Designing a minibinder against YdeE

A tryptophan on one of the target's helices is the landmark of this site, with hydrophobic side chains beside it and aspartate-rich loops nearby. The target is YdeE from Bacteroidota, a predicted AraC-type transcriptional regulator, and the sequence used may be just one domain of it.

Target sequence: MTTTSFNEFHVIGLSVRTRNEDQHITQDIQNLWKKFIDQGTVHTIPNRIEDTMYGIYTDYENGPAGYYTAIVGYKVSTLDNIPEGLVGTTIKDGNYSKFIAKGDVTKDAIPNTWANIWKSDLDRKYTTDFEVYDNRAMDPTNAEVDIFVAVE

Starting 82-residue minibinder: RYRDEDEDEDEDEDEDEDSREIRRLMKRVARRIVRRALRNGDDDAVDEQTLLIAIAQALRNADDAAKRRILRRLRRIERALE

The two are predicted to dock like this:
């Protein structure tokens, strides 16, 4: 059992409601990252408390085959005053299994790690999973990205 | 060591030439972000690094239209960092 020792925290970010196709990250998620760029979203998030960017998968319906919400955003001190077009969520303390995606984010580092997670024998909760883009991803062509998966 | 080292290069060689140009430009932009942050402070470095991560994610399996948009965006970022 892998347990994290972090307090719950809040994230504000840009979201999309989607579901996986063929165990690949969907075009909706790629478009979410593109919108994050095009809208200058980093500048609009209030009360940011760290520079780490989070990719979040939450609000699962019907497990791995169902819809979920993907969020790209930053840790904030409060969910008050969420800008129009953005959403807020809270990452709960709980049991998480940690994976590390290593390599080129422009290629397969992230999807390969998710493929390994999907093949694994984890007892997934399907509550919230998240990816951590901190200073280890400064060069995205040679990065390390932690992925935390909620487990029973 | 069957396919992991050579697979992406072999299967993507011609298609990846545009992607390789985008990746080279990303590295050049990343260097400019670091240099500007050293001159001006950390706020600009964080925002532009965030943009590079988002572009990296958008590039994965991008079609030709998406690659053209990414290239235009990177060139704008590079000019803004001059």
């Amino acid at each position: 059992m892998t347990t994290t020792s972090f307090n719950e925290f809040h994230v504000i970010g840009l979201s999309v409601r989607t579901r996986n196709e063929d165990q690949h990250i969907t075009q909706d998620i790629q478009n979410l990252w593109k919108k994050f760029i095009d809208q200058g979203t980093v500048h609009t998030i209030p009360n940011r408390i760290e520079d780490t960017m989070y990719g979040i998968y939450t609000d699962y319906e019907n497990g791995p085959a169902g819809y979920y919400t993907a969020i790209v955003g930053y840790k904030v001190s409060t969910l008050d005053n969420i800008p129009e077009g953005l959403v807020g969520t809270t990452i709960k303390d709980g049991n998480y299994s940690k994976f590390i995606a290593k390599g080129d984010v422009t290629k397969d580092a992230i999807p390969n790690t998710w493929a390994n997670i999907w093949k694994s024998d984890l007892d997934r909760k399907y509550t919230t999973d998240f990816e951590v883009y901190d200073n280890r991803a400064m060069d995205p062509t040679n990065a390390e990205v932690d992925i935390f998966v909620a487990v029973e | 060591r069957y396919r992991d080292e050579d697979e992406d290069e072999d299967e993507d060689e011609d298609e990846d030439e545009d992607s390789r140009e985008i990746r080279r430009l990303m590295k050049r932009v990343a260097r400019r972000i670091v240099r500007r942050a050293l001159r001006n402070g950390d706020d600009d470095a964080v925002d532009e690094q965030t943009l590079l991560i988002a572009i990296a994610q958008a590039l994965r399996n991008a079609d030709d239209a998406a690659k053209r948009r990414i290239l235009r965006r990177l060139r704008r970022i590079e000019r803004a960092l001059e």

All structures and outcomes here were computed by comparing predicted interfaces, and none was measured. Each variant was made from the best design so far, called the parent. At the start, the binder's third helix lay across the target's Trp33, Ile37, Met53 and Tyr133, while its second helix faced the loops carrying Thr106 and Pro140. Substitutions always refer to the binder.

Per the model, Asp47Glu probably enhanced recognition of the target by a large margin. The aspartate, in the third helix, had touched the target's His43 and formed a salt bridge with Arg48. Glutamate gave up that bridge but hydrogen-bonded to His43 and reached Val42, so the extra methylene presumably placed the carboxylate better. This variant became the parent.

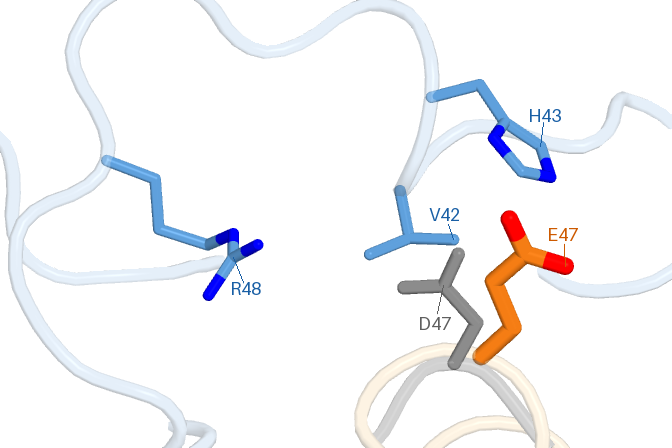
Asp47Glu beside the target's Val42, His43 and Arg48, with the old side chain gray, the new one orange and target residues blue. The close-ups each come from a single predicted structure, whose polar contacts are dashed; the text counts only contacts that most of the models share.

Engineered into the parent, Lys27Leu was predicted to loosen binding greatly. From the second helix, the lysine had made a salt bridge with the target's Asp139 and a hydrogen bond to Thr141. Leucine can form neither, which may explain why the model found no reliable way to seat the binder.

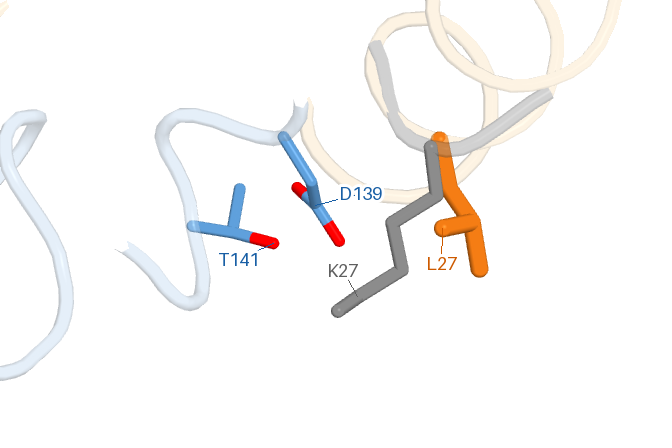
Lys27Leu with the target's Asp139 and Thr141.

With Arg23Asp in place, the binder appeared in the prediction to fall far short of the parent. The arginine, one turn from binder Lys27, had paired with the target's Asp104 and rested against Lys107 and Thr141. Aspartate put a negative charge beside Asp104, likely turning attraction into repulsion, and Lys27 also lost its hydrogen bond to Thr141.

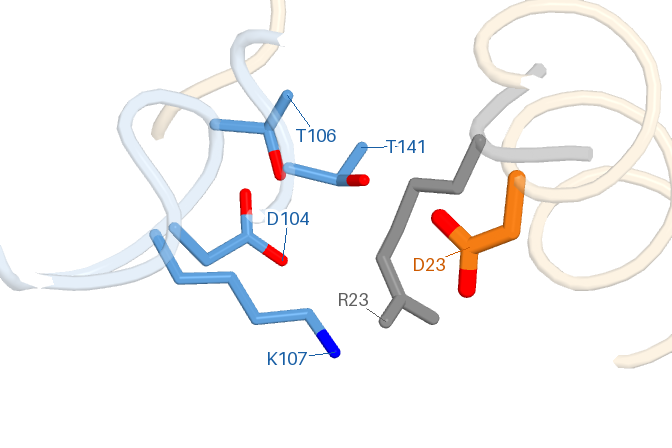
Arg23Asp with the target's Asp104, Thr106, Lys107 and Thr141.

The Thr50Val variant's predicted binding badly underperformed the parent's. This third-helix threonine had nestled against the target's Phe36 and Met53 and hydrogen-bonded to Tyr74. Valine has nearly the same shape but no hydroxyl, yet it gave no trustworthy complex, which suggests that the polar group mattered.

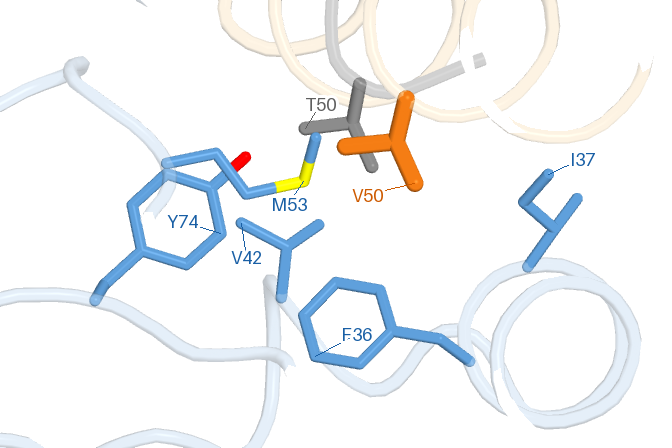
Thr50Val with the target's Phe36, Ile37, Val42, Met53 and Tyr74.

It seemed from the model that the Arg23Phe variant bound much less strongly than the parent. No dependable binding mode emerged. Phenylalanine offers bulk but cannot pair with the target's Asp104, so losing that salt bridge is a plausible cause, even without an opposing charge.

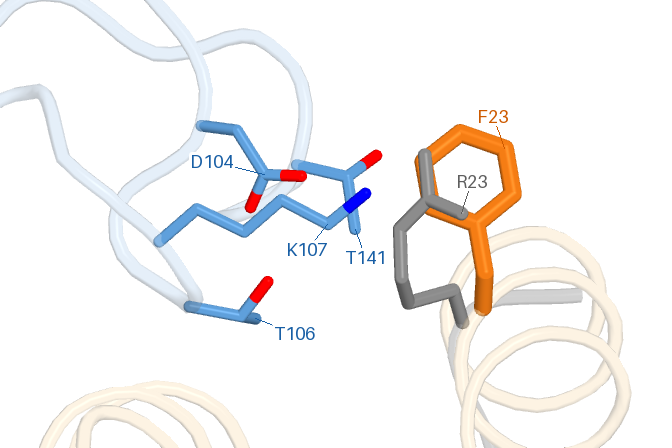
Arg23Phe with the target's Asp104, Thr106, Lys107 and Thr141.

Per the model, Arg23Ile, Ile33Asn, Leu52Lys and Ile53Met together probably impaired recognition severely. In the parent, binder Ile33 had touched the target's Met138, Leu52 had covered Pro140, and Ile53 had sat among the target's Trp33, Met53 and Tyr133. The variant removed the arginine and put polar groups at two hydrophobic contacts. Its placement was uncertain, and no single substitution can be blamed.

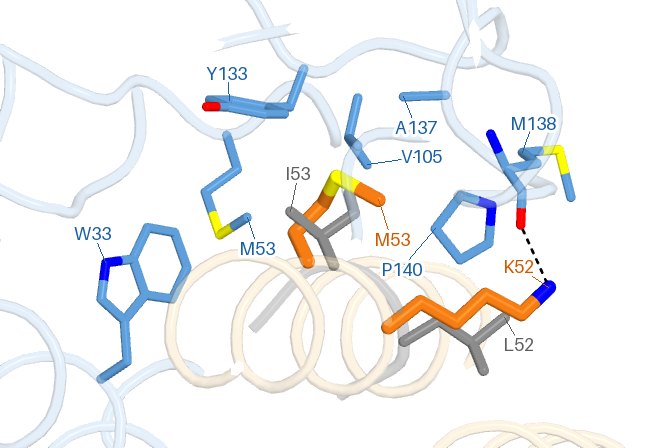
Ile53Met and Leu52Lys near the target's Trp33, Met53, Tyr133 and Pro140.

Introducing Val46Pro loosened predicted binding. Near the start of the third helix, the valine had contacted the target's Arg48, Asp51 and Tyr74, whereas proline only grazed Asp51. Its ring apparently could not fill the same space, and it may also have strained the backbone.

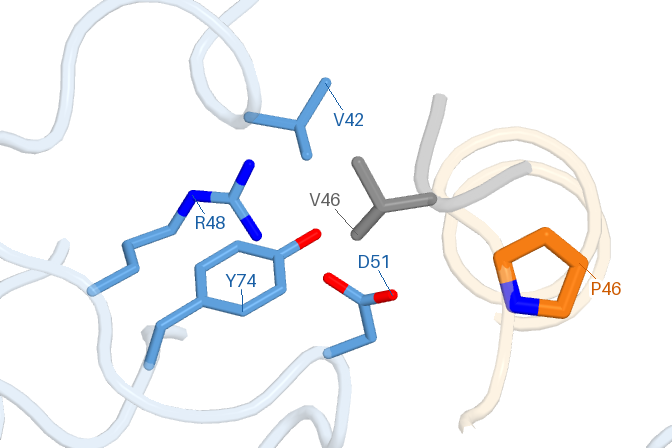
Val46Pro with the target's Val42, Arg48, Asp51 and Tyr74.

With Ala54Ile, the modelled binder appeared to underperform the parent by a wide margin. The alanine, midway along the third helix, had lain against the target's Trp33 and Ile37. Isoleucine kept both and added Phe36, so the contacts alone do not explain the result. A branched side chain may simply crowd a spot suited to a methyl group.

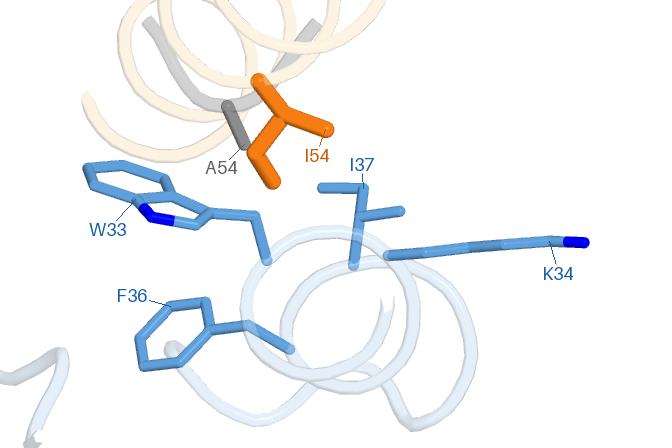
Ala54Ile with the target's Trp33, Lys34, Phe36 and Ile37.

The variant combining Arg23Trp, Leu52Phe, Ala56Gln and Gln57Phe fell far below the parent in computed binding. Binder Ala56 had fitted against the target's Val105, Thr106 and Pro140, and Gln57 had touched Trp33 and hydrogen-bonded to Tyr133. No convincing complex was found. Added bulk and the lost links to Asp104 and Tyr133 are all possible causes.

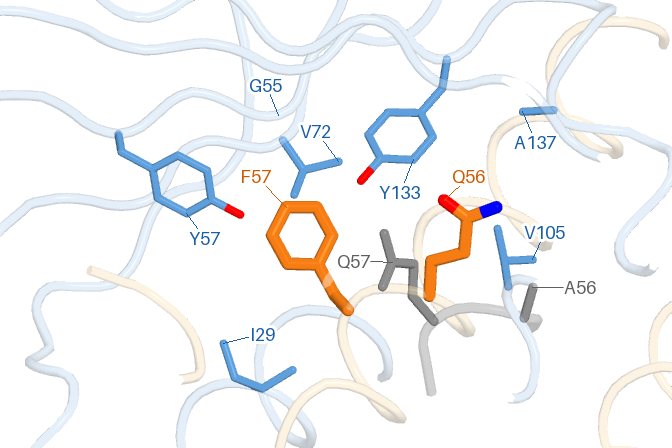
Gln57Phe and Ala56Gln near the target's Val105, Tyr133 and Ala137.

The Ala66Glu variant seemed, by prediction, to bind more strongly than the parent. The alanine, in the fourth helix, had made no consistent contact, while glutamate reached the target's Lys34. No salt bridge was seen, though an acid near that lysine and binder Arg69 may have eased their repulsion. Binder Arg73 also gained contact with the target's Ile37. This became the new parent.

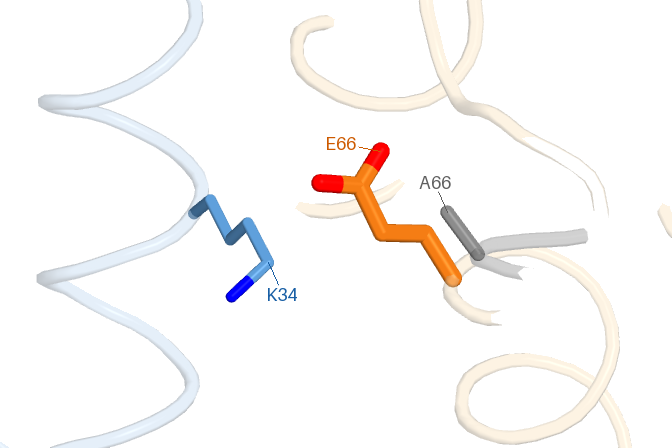
Ala66Glu with the target's Lys34.

Per the model, Lys27Glu probably impaired recognition. The lysine's hydrogen bond to the target's Thr141 disappeared, and the glutamate sat close to the like-charged Asp139. Taken with the leucine result, this suggests that the loop favors a positively charged hydrogen-bond donor.

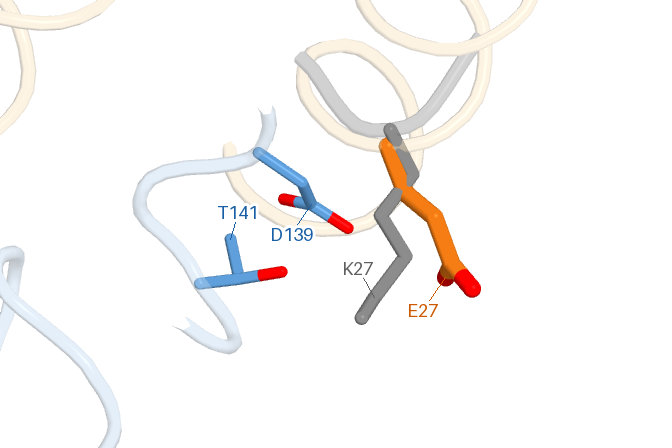
Lys27Glu with the target's Asp139 and Thr141.

Built into the parent together, Gln49Arg, Thr50Asn, Leu59Phe and Arg60Ala were predicted to tighten binding. Gln49 had touched only the target's Met138, whereas arginine also reached Asp134 and hydrogen-bonded to Asn135 and the backbone of Asp51. Asn50 made fewer hydrophobic contacts than threonine, but kept the hydrogen bond to Tyr74 and added one to that same backbone.

Phe59 stayed on the target's Thr106, as leucine had, while Ala60, in the following loop, gave up the arginine's hydrogen bonds to the backbone of Val105 and Lys107. Binder Glu47 also formed a salt bridge with Arg48. The new polar links may have outweighed the losses, but no substitution can be credited alone. All four were carried forward.

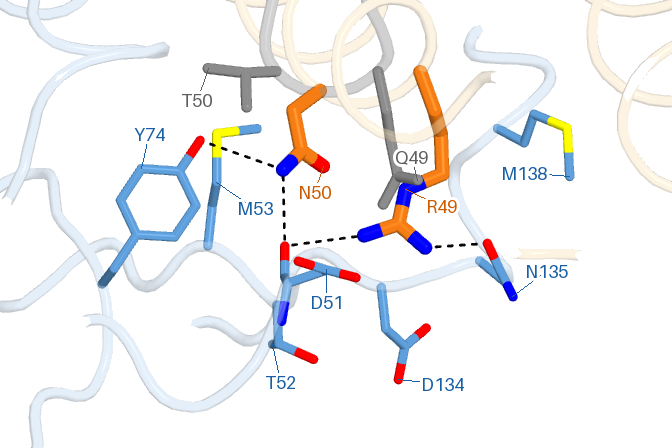
Thr50Asn and Gln49Arg near the target's Asp51, Tyr74, Asp134, Asn135 and Met138.

With Arg73Gln in place, the binder appeared to match the parent in the model. The fourth-helix arginine had leaned on the target's Ile37 and formed a salt bridge with Asp38, while glutamine only brushed them. That bridge evidently added little, perhaps because it was exposed to solvent. The parent was kept.

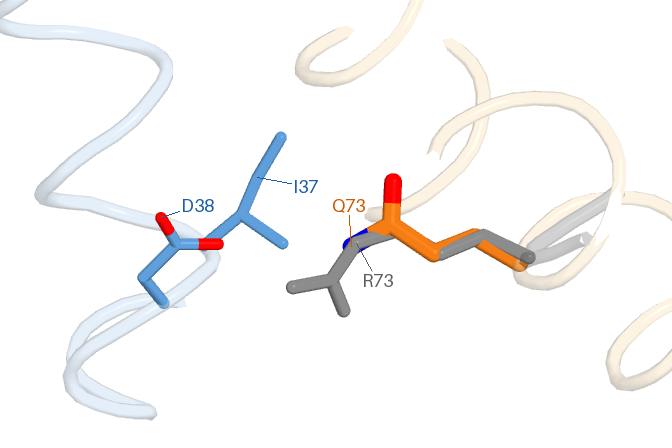
Arg73Gln with the target's Ile37 and Asp38.

The variant with Arg23His, Ile33Val, Val46Phe and Glu47Phe underperformed the parent in predicted binding. His23 hydrogen-bonded to the target's Asp104 but lacked the salt bridge and the bond to Thr106. Val33 still touched Met138, and Phe46 reached Arg48 as well as Asp51. Phe47 lay against Val42 and His43, without the glutamate's polar links to His43 and Arg48. The lost charge pairs are a plausible cause, though neither was isolated here.

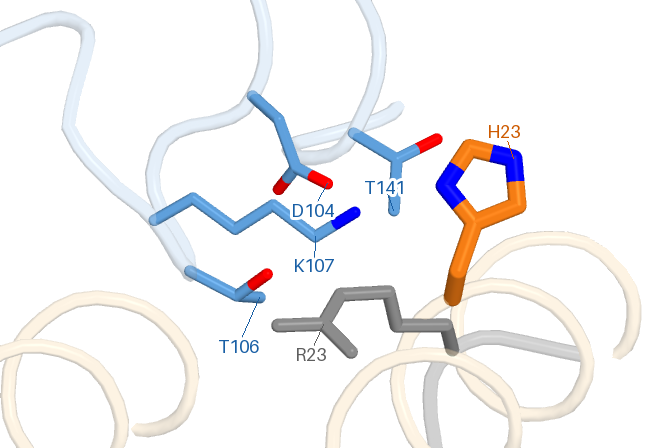
Arg23His with the target's Asp104, Thr106, Lys107 and Thr141.

It seemed from the model that the variant with Ala30Leu, Leu51Met, Ala62Gly and Glu66Asp bound less strongly than the parent. Binder Leu30 added contact with the target's Met138, and Asp66 gained a salt bridge to Lys34. Binder Met51 traded the target's Ile37 and His43 for Phe36, while Gly62, like alanine, only skimmed Gln30. These mixed changes do not clearly explain the decline.

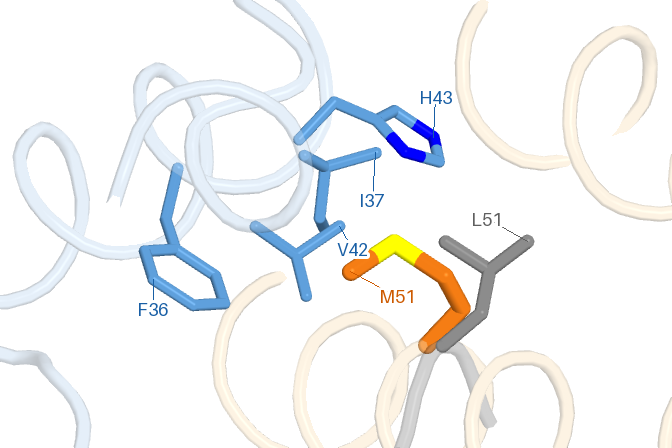
Leu51Met with the target's Phe36, Ile37, Val42 and His43.

Per the model, Asn61Gly probably left recognition intact. Both residues, in the loop after the third helix, made only glancing contact with the target's Gln27 and Gln30, so there was apparently little to lose. The parent was retained.

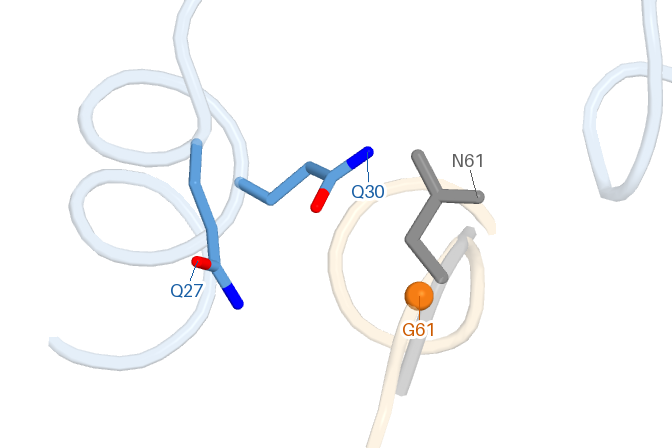
Asn61Gly with the target's Gln27 and Gln30.

The best design overall carried Asp47Glu, Gln49Arg, Thr50Asn, Leu59Phe, Arg60Ala and Ala66Glu. Its interface was modelled with confidence, and it was predicted to bind far better than the starting design.

Final sequence: RYRDEDEDEDEDEDEDEDSREIRRLMKRVARRIVRRALRNGDDDAVEERNLLIAIAQAFANADDAEKRRILRRLRRIERALE

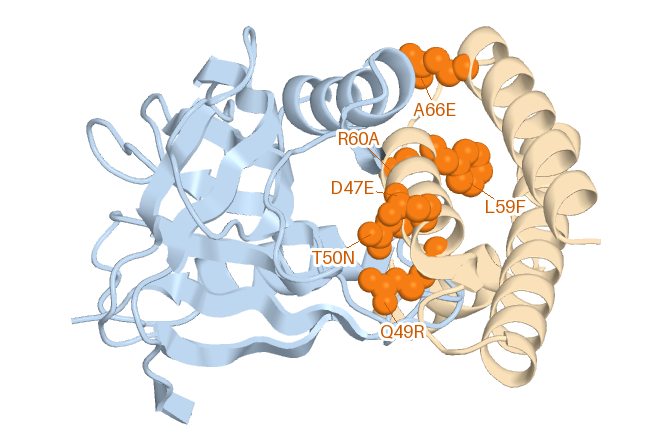
The final complex, with the target pale blue, the binder pale orange and side chains that differ from the start shown as orange spheres.

For this target, the predictions favor a third helix with a compact hydrophobic face: a small binder residue at 54 against the target's Trp33 and Ile37, with Leu52 on Pro140 and Ile53 by Met53 and Tyr133, although those two were never varied alone. Around that face they favor hydrogen bonds, from binder Glu47 to His43, from threonine or asparagine at 50 to Tyr74, and possibly from Arg49 to Asn135 and Gln57 to Tyr133.

They also favor positive side chains at binder positions 23 and 27, facing the target's Asp104 and Asp139, and glutamate at 66 beside Lys34. Binder positions 61 and 73 looked tolerant of the changes tried. The models argue against acidic or hydrophobic replacements at 23 and 27, proline at 46, losing the polar group at 50, and extra bulk at 54.